# Single-residue changes in a nanobody directed at a bacterial phosphoesterase

The nanobody covered a mixed surface on its target, a bacterial phosphoesterase: a strand with backbone available for hydrogen bonding, a helix rich in polar and charged side chains, and the adjoining loops. All structures and binding outcomes described here were computed predictions, and none was measured.

Target sequence: MKRIGLLSDTHSYWDDRYALHFKDCDEIWHAGDVGDMSIIRRLLEVAPTVRAVAGNIDHGEVRRKCPEMMAFEVEGVRVLMTHIGGYPGKYSTGIKQLLRENGTRLMISGHSHILRVKYDHELELLHINPGAAGVHGWQQVRTLVRFTLDHGAPRDLEVIELSKNYTQR

Starting nanobody: EVQLVESGGGLVQPGGSLTLSCAASGSTSGIEAYAWYRQAPGKKRELVAGITKEGIRAYMDSVKGRFTISRDNAKNSVYLQMNSLRAEDTAVYYCAAYEKSPKAGTYWGQGTLVTVSS

Predicted complex (target, then binder):
């Protein structure tokens, strides 16, 4: 089994609570709008594997090192991660067919800054948008997501709400 | 209707390079994305790389940094540049083209064999 920490939309903002909540994860996935490559470097100090895609505000080193869309498999679960991918019922151009033909079981996106977990019954896959982990944008709530991948299935999904009253050292 | 013809497969040594080509013909104006898939004996078909009409590129994690997908709209062609080839890249490679929703059809080529062996 693999423990996964999932975040998105940091926009160059580091919060020590990313490390706190992801310290026992095997992998950390970042769904884009990273901002500064230092975010990825710090996540690599927390978990041995970090997977990241570039979002719409990413450029320079982040854009060069992170693809816009990534397909991979962990614990028998086929995953597609992309920052602007849409959601069940309204996928971005070409994404629905990529998901179907790859046999994708878990789709990860970001961009909207809105936490969303929804099962797509047509494609038989789970969609997760972890919401925004950073401080940029209009959202009232910052979130992280954790879950376990085990023998072809995600389980134990947990949403972690980051309170506004936390003061970093 | 869309026809896809792949070419460029063959036998190559580990560490070598190949360029796969996929020529699309027919009614291509409705195509929203192209993709390369591969299937090795006894394994499920898997996405290798994709490119949308807007130029957004997808890669399978294991080929990131080694493979590059590109397209030439004037020639209705899609390419897969494969560098630093490994034995595990041995497979039949298929070109796919995705037609615009709501019809959402997928067109497939016949496949081209890539063998990476010393």
């Amino acid at each position: 089994m693999k423990r996964i920490g999932l975040l998105s939309d940091t926009h160059s903002y580091w919060d020590d609570r990313y490390a706190l909540h992801f310290k026992d994860c095997d992998e950390i996935w970042h769904a884009g709008d990273v901002g500064d490559m230092s975010i990825i470097r710090r996540l690599l100090e927390v978990a041995p594997t970090v997977r990241a895609v570039a979002g719409n505000i990413d450029h320079g080193e982040v854009r060069r090192k992170c693809p816009e869309m990534m397909a991979f498999e962990v614990e028998g679960v086929r995953v597609l991660m992309t920052h602007i991918g849409g959601y069940p019922g309204k996928y971005s151009t070409g994404i629905k067919q990529l998901l179907r033909e790859n046999g994708t079981r878990l789709m990860i996106s970001g961009h909207s800054h809105i936490l969303r977990v929804k099962y797509d019954h047509e494609l038989e896959l789970l969609h997760i948008n972890p919401g925004a982990a950073g401080v940029h944008g209009w959202q009232q709530v910052r979130t992280l997501v954790r879950f376990t991948l085990d023998h072809g299935a995600p389980r134990d999904l947990e949403v972690i709400e980051l309170s506004k009253n936390y003061t970093q050292r | 209707e869309v026809q896809l013809v792949e070419s460029g497969g063959g036998l190559v040594q580990p560490g070598g390079s190949l360029t796969l080509s996929c020529a699309a013909s027919g009614s291509t104006s409705g195509i929203e994305a192209y993709a390369w898939y591969r299937q090795a004996p006894g394994k499920k078909r898997e996405l290798v790389a994709g490119i949308t009409k807007e130029g957004i590129r997808a890669y399978m994690d294991s080929v990131k940094g080694r493979f590059t997908i590109s397209r030439d709209n004037a020639k209705n062609s899609v390419y897969l540049q494969m560098n630093s080839l490994r034995a595990e890249d041995t497979a039949v490679y298929y070109c796919a083209a995705y037609e615009k929703s709501p019809k959402a059809g997928t067109y497939w080529g016949q496949g081209t064999l890539v063998t990476v062996s010393s």

Residues were numbered sequentially along each chain, without an antibody numbering scheme. In the starting model, binder Y59 in CDR2 and D61 in the framework paired with the backbone of the target strand at M69 and A71. Binder Y37, R45, Y98, T106 and W108 gathered around E101 of the target helix. Each mutant was made from the working design, the best one up to that point, and compared with it.

## A to D at position 104

Changing A to D at position 104, in CDR3, was predicted to stabilize the complex. The alanine had only grazed target Q97, whereas the aspartate formed a backbone hydrogen bond to target R100. An acidic side chain plausibly suited this part of the target helix, where K96 and R100 both carry positive charge. The mutant became the working design.

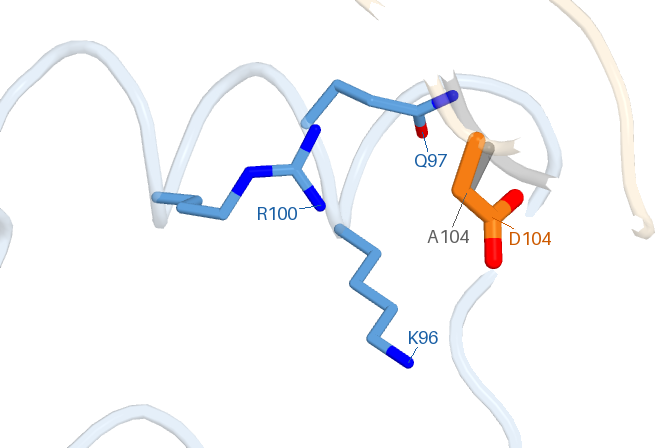
A to D at binder position 104, with the old side chain in gray, the new one in orange, and target K96, Q97 and R100 in blue. These views use one predicted model apiece and draw its polar contacts as dashes; the text follows the consensus of the predictions, so the two can differ.

## A to L at position 58

The calculation strongly disfavored A to L at position 58, in CDR2. The alanine had rested against M69 of the target strand, and with leucine the nanobody could not be placed reliably. The larger side chain may have crowded the neighboring backbone pairing. Alanine was retained.

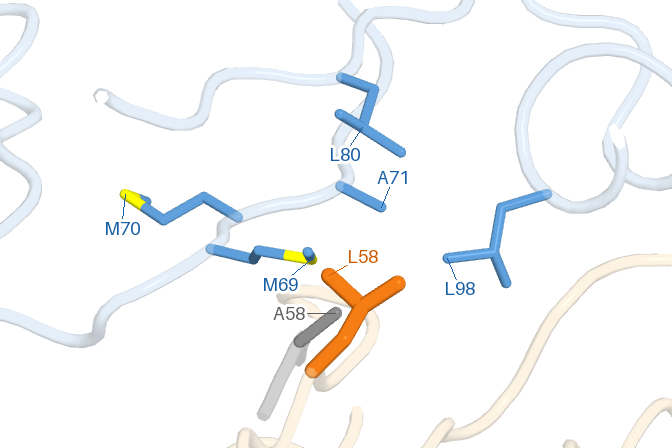
A to L at binder position 58, with target M69, M70, A71, L80 and L98.

## T to D at position 106

T to D at position 106, in CDR3, was predicted to be very harmful. The threonine had lain against target E101 and hydrogen-bonded to it, but the mutant gave no dependable binding geometry. Aspartate lacks the hydroxyl donor and would bring a negative charge up to the glutamate, a likely source of repulsion. The change was dropped.

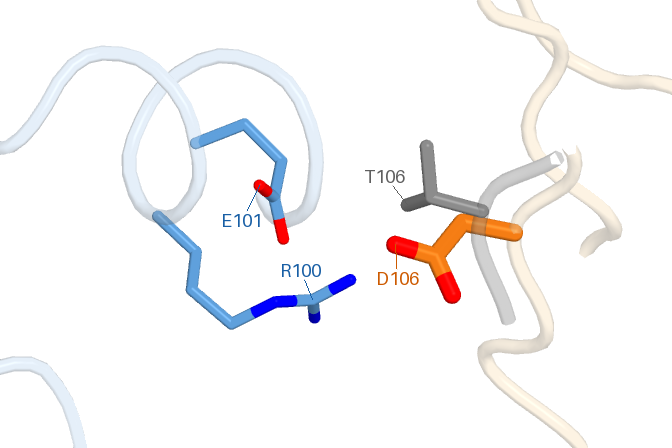
T to D at binder position 106, beside target R100 and E101.

## Y to R at position 98

The mutant with Y to R at position 98, also in CDR3, was heavily disfavored by the calculation. The tyrosine had stretched across target Q97, L98 and E101. No trustworthy arrangement emerged with arginine, suggesting that a flexible, charged chain could not replace an aromatic ring against the helix. The working design kept Y98.

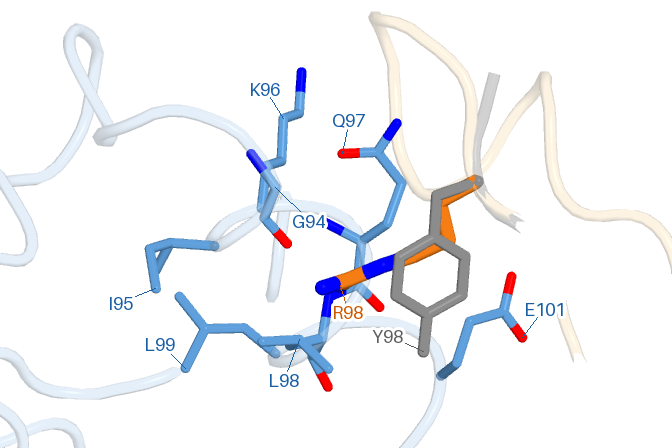
Y to R at binder position 98, overlaid on the working design's pose, with target G94 through L99 and E101.

## E to V at position 99

E to V at position 99, in CDR3, was predicted to be helpful. The glutamate had made a backbone hydrogen bond to target Q97, while the valine had no consistent contact with the target, so the contacts did not explain the gain. One possibility was that the branched valine steadied the conformation of CDR3. The change was carried forward alongside D104.

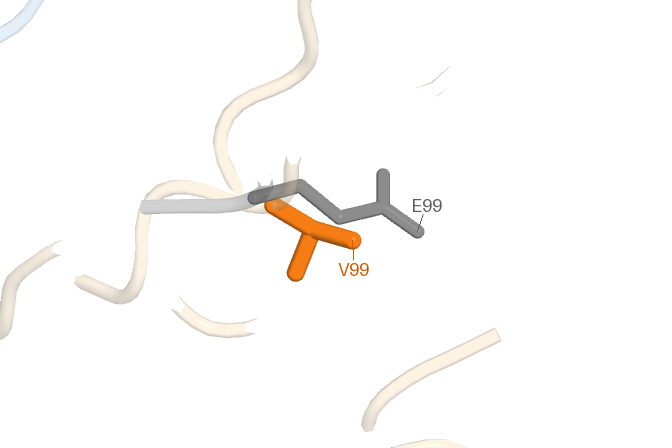
E to V at binder position 99, with no target residue near enough to be drawn.

## A to L at position 58, with V99 present

On the updated working design, A to L at position 58 was again predicted to destabilize the complex severely. Alanine's contact with target M69 gave way to a model with no reliable placement of the binder. The valine in CDR3 had evidently not made leucine acceptable in CDR2, and A58 stayed.

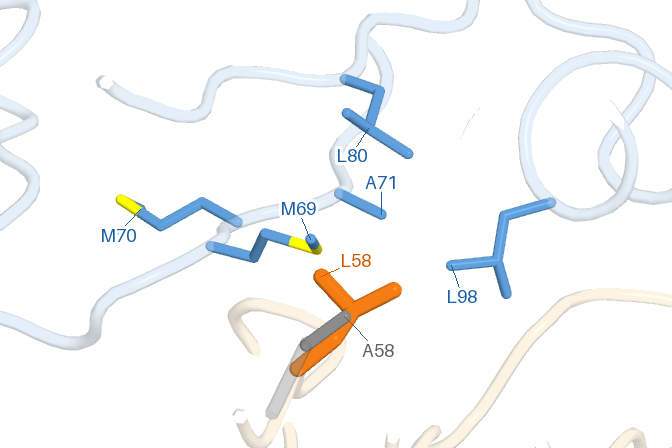
A to L at binder position 58 in the V99 background, with target M69, M70, A71, L80 and L98.

## I to R at position 56

The calculation favored I to R at position 56, in CDR2. In the working design, the isoleucine had made only glancing contact with target E68 and M69. Arginine formed hydrogen bonds to target T82 and the backbone of target I84, probably because its length and polar tip reached groups that a short hydrocarbon chain could not use. Elsewhere, binder K53 settled against target T93, and binder V99 gained a backbone hydrogen bond to target Q97. R56 joined the working design.

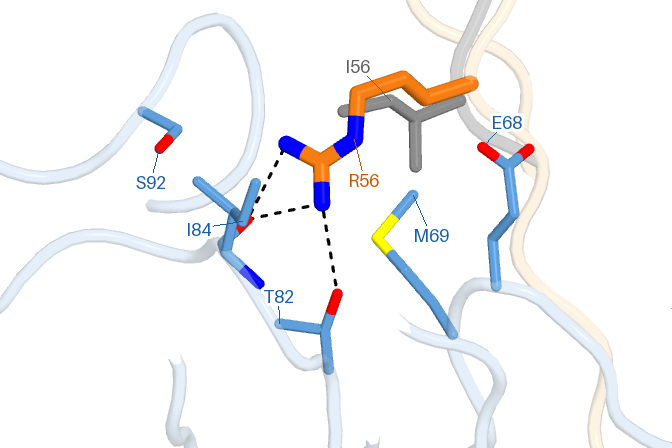
I to R at binder position 56, among target E68, M69, T82, I84 and S92.

## R to F at position 56

A change of R to F at position 56 was predicted to be highly harmful. The hydrogen bonds to target T82 and I84 disappeared, and the ring merely brushed target E68. The bond from binder V99 to target Q97 was also lost. Since both isoleucine and phenylalanine ranked below arginine, the site appeared to reward polar reach over hydrophobic bulk. Arginine was kept.

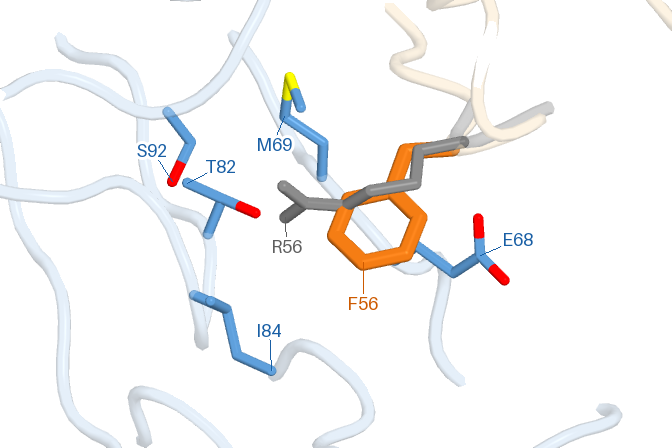
R to F at binder position 56, among target E68, M69, T82, I84 and S92.

## G to E at position 105

G to E at position 105, in CDR3, was predicted to stabilize the complex. Neither residue engaged the target much: glycine skimmed Q97 and glutamate skimmed R100. The larger differences lay in CDR1, where binder E32 gained a hydrogen bond to the backbone of target G94, and binder A33 came against G94 and made a backbone hydrogen bond to target Q97. In exchange, binder Y98 lost contact with target L98 and E101, and binder V99 lost its bond to Q97.

The benefit may therefore have come indirectly, from a shift in how the nanobody sat on the helix. E105 was carried forward with R56, V99 and D104.

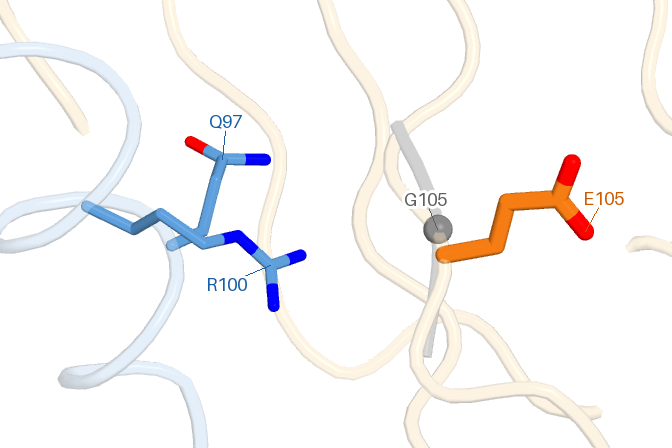
G to E at binder position 105, near target Q97 and R100.

## Y to R at position 98, with E105 present

In this background, Y to R at position 98 remained strongly disfavored by the calculation. The tyrosine now leaned only on target Q97, yet replacing it again left the complex without a dependable geometry. Its reduced contact apparently understated its role, which may have included supporting CDR3. The change was not adopted.

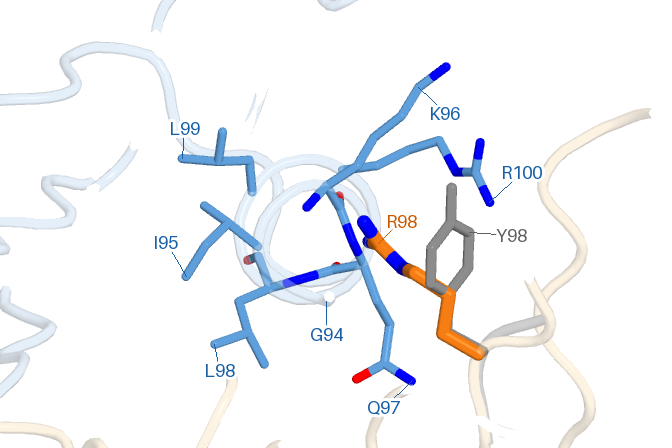
Y to R at binder position 98, overlaid on the pose of the E105 working design, with target G94 through R100.

## A to L at position 58, with R56 and E105 present

A to L at position 58 was predicted to be harmful here, though less severely than in the earlier backgrounds. This time the leucine could be placed, touching target L80 as well as M69, and binder E54 gained packing and a hydrogen bond with target T93. However, binder A33 and Y37 lost their hydrogen bonds to target Q97. Making room for leucine at the strand seemed to cost contact at the helix, and alanine was again retained.

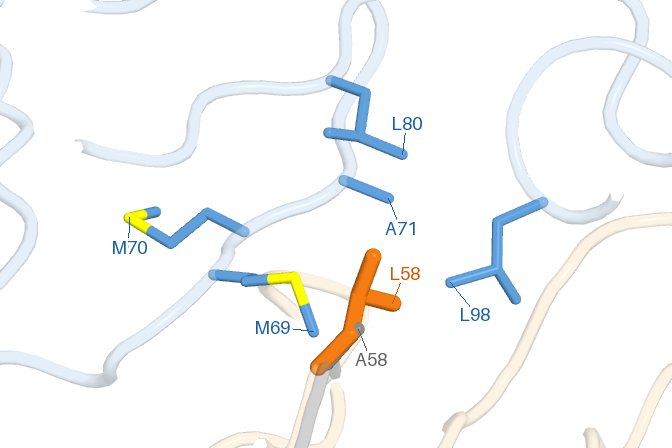
A to L at binder position 58 in the R56 and E105 background, with target M69, M70, A71, L80 and L98.

## A to L at position 96

A large destabilization was predicted for A to L at position 96, at the base of CDR3. The alanine had scarcely reached target Q97, whereas leucine pressed against target E101. Binder E54 gained contact with target T93, and binder T106 a hydrogen bond to Q97, but binder E32 and A33 lost their hold on target G94 and Q97. As at position 58, the added bulk may have displaced more useful interactions. The working design kept A96.

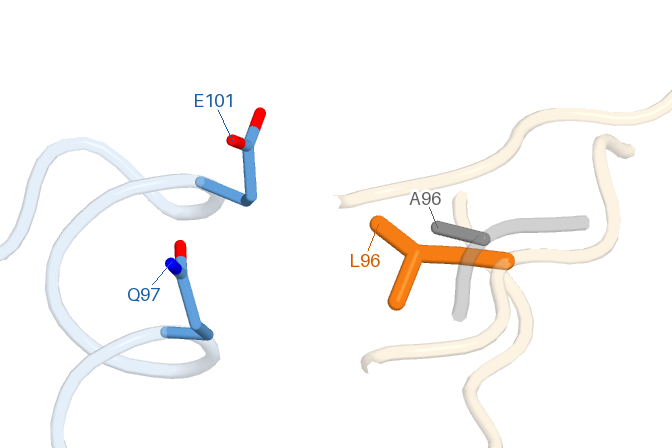
A to L at binder position 96, with target Q97 and E101.

## E to D at position 32

E to D at position 32, in CDR1, was predicted to be harmless, with essentially no difference from the working design. Aspartate preserved the contact with target T93 but lacked the hydrogen bond to the backbone of target G94. That bond alone therefore seemed to contribute little. With no advantage to the change, E32 stayed.

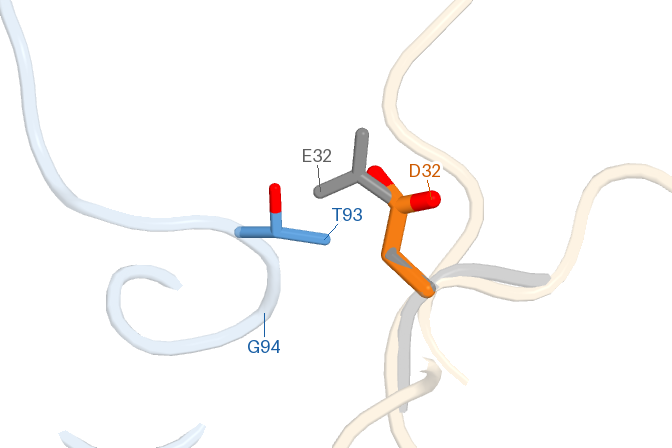
E to D at binder position 32, beside target T93 and G94.

## E to R at position 32

The calculation disfavored E to R at position 32. Like aspartate, arginine touched target T93 without bonding to G94. In addition, binder A33 lost its contacts with target G94 and Q97, and binder Y37 its bond to the Q97 backbone. Binder Y98 and V99 recovered their earlier helix contacts, which did not compensate. Either the greater length or the reversed charge could have unsettled CDR1, and the change was set aside.

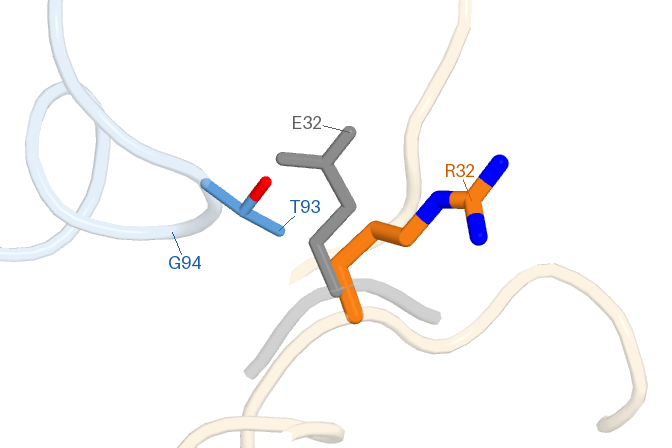
E to R at binder position 32, beside target T93 and G94.

## Y to D at position 59

Y to D at position 59, in CDR2, was predicted to destabilize the complex. Backbone pairing with target M69 and A71 persisted, so the local contacts did not account for the result. Farther away, binder E32 and A33 lost their interactions with target G94 and Q97, while binder Y98 regained target L98 and binder V99 its bond to Q97. The tyrosine ring may have helped to orient the nanobody, and it was retained.

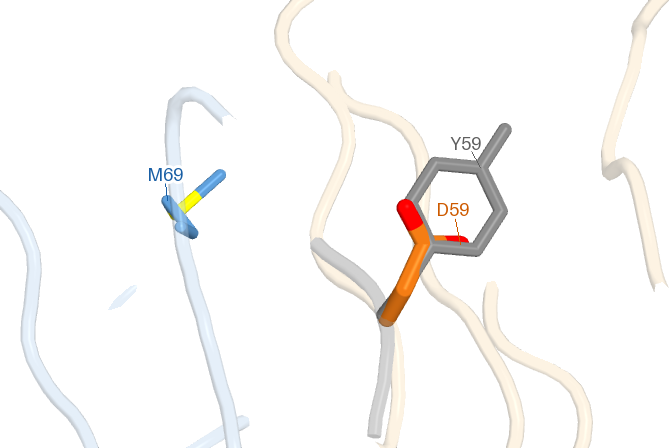
Y to D at binder position 59, with target M69.

## The combined changes at positions 56, 99, 104 and 105

The best design overall combined I to R at position 56, E to V at position 99, A to D at position 104 and G to E at position 105. The calculation favored it over the starting nanobody by a wide margin, and its interface was predicted with confidence.

Final nanobody: EVQLVESGGGLVQPGGSLTLSCAASGSTSGIEAYAWYRQAPGKKRELVAGITKEGRRAYMDSVKGRFTISRDNAKNSVYLQMNSLRAEDTAVYYCAAYVKSPKDETYWGQGTLVTVSS

In this model, binder R56 formed a salt bridge with target E68 in addition to its hydrogen bonds. Binder D104 formed salt bridges with target K96 and R100. Like charges remained close between binder D104 and target E122, and between binder K44 and target R78.

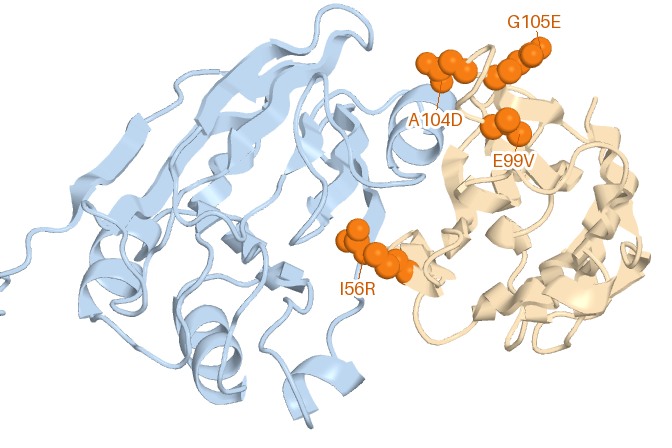
The whole final complex, with the target in pale blue, the binder in pale orange, and side chains that differ from the start as orange spheres.

## What the predictions favored on this surface

Along the target strand, the predictions favored backbone pairing through binder positions 57, 59 and 61, with a small alanine at 58 and tyrosine at 59. Position 56 was best served by a long, positive hydrogen-bond donor reaching target E68, T82 and I84.

At the helix, they favored an aromatic ring at binder position 98, a hydroxyl at 106 facing target E101, and an acid at 104 beside target K96 and R100. Binder V99 and E105 were preferred despite little direct contact, and either acid served at position 32. Framework residues Y37, R45, L47 and W108 also met the helix, although they were never varied.

The changes to avoid, by these predictions, were leucine at binder positions 58 and 96, a hydrophobic residue at 56, aspartate at 59 or 106, and arginine at 32 or 98. New local packing was no guarantee of a predicted gain, particularly when CDR1 lost its contacts with target G94 and Q97.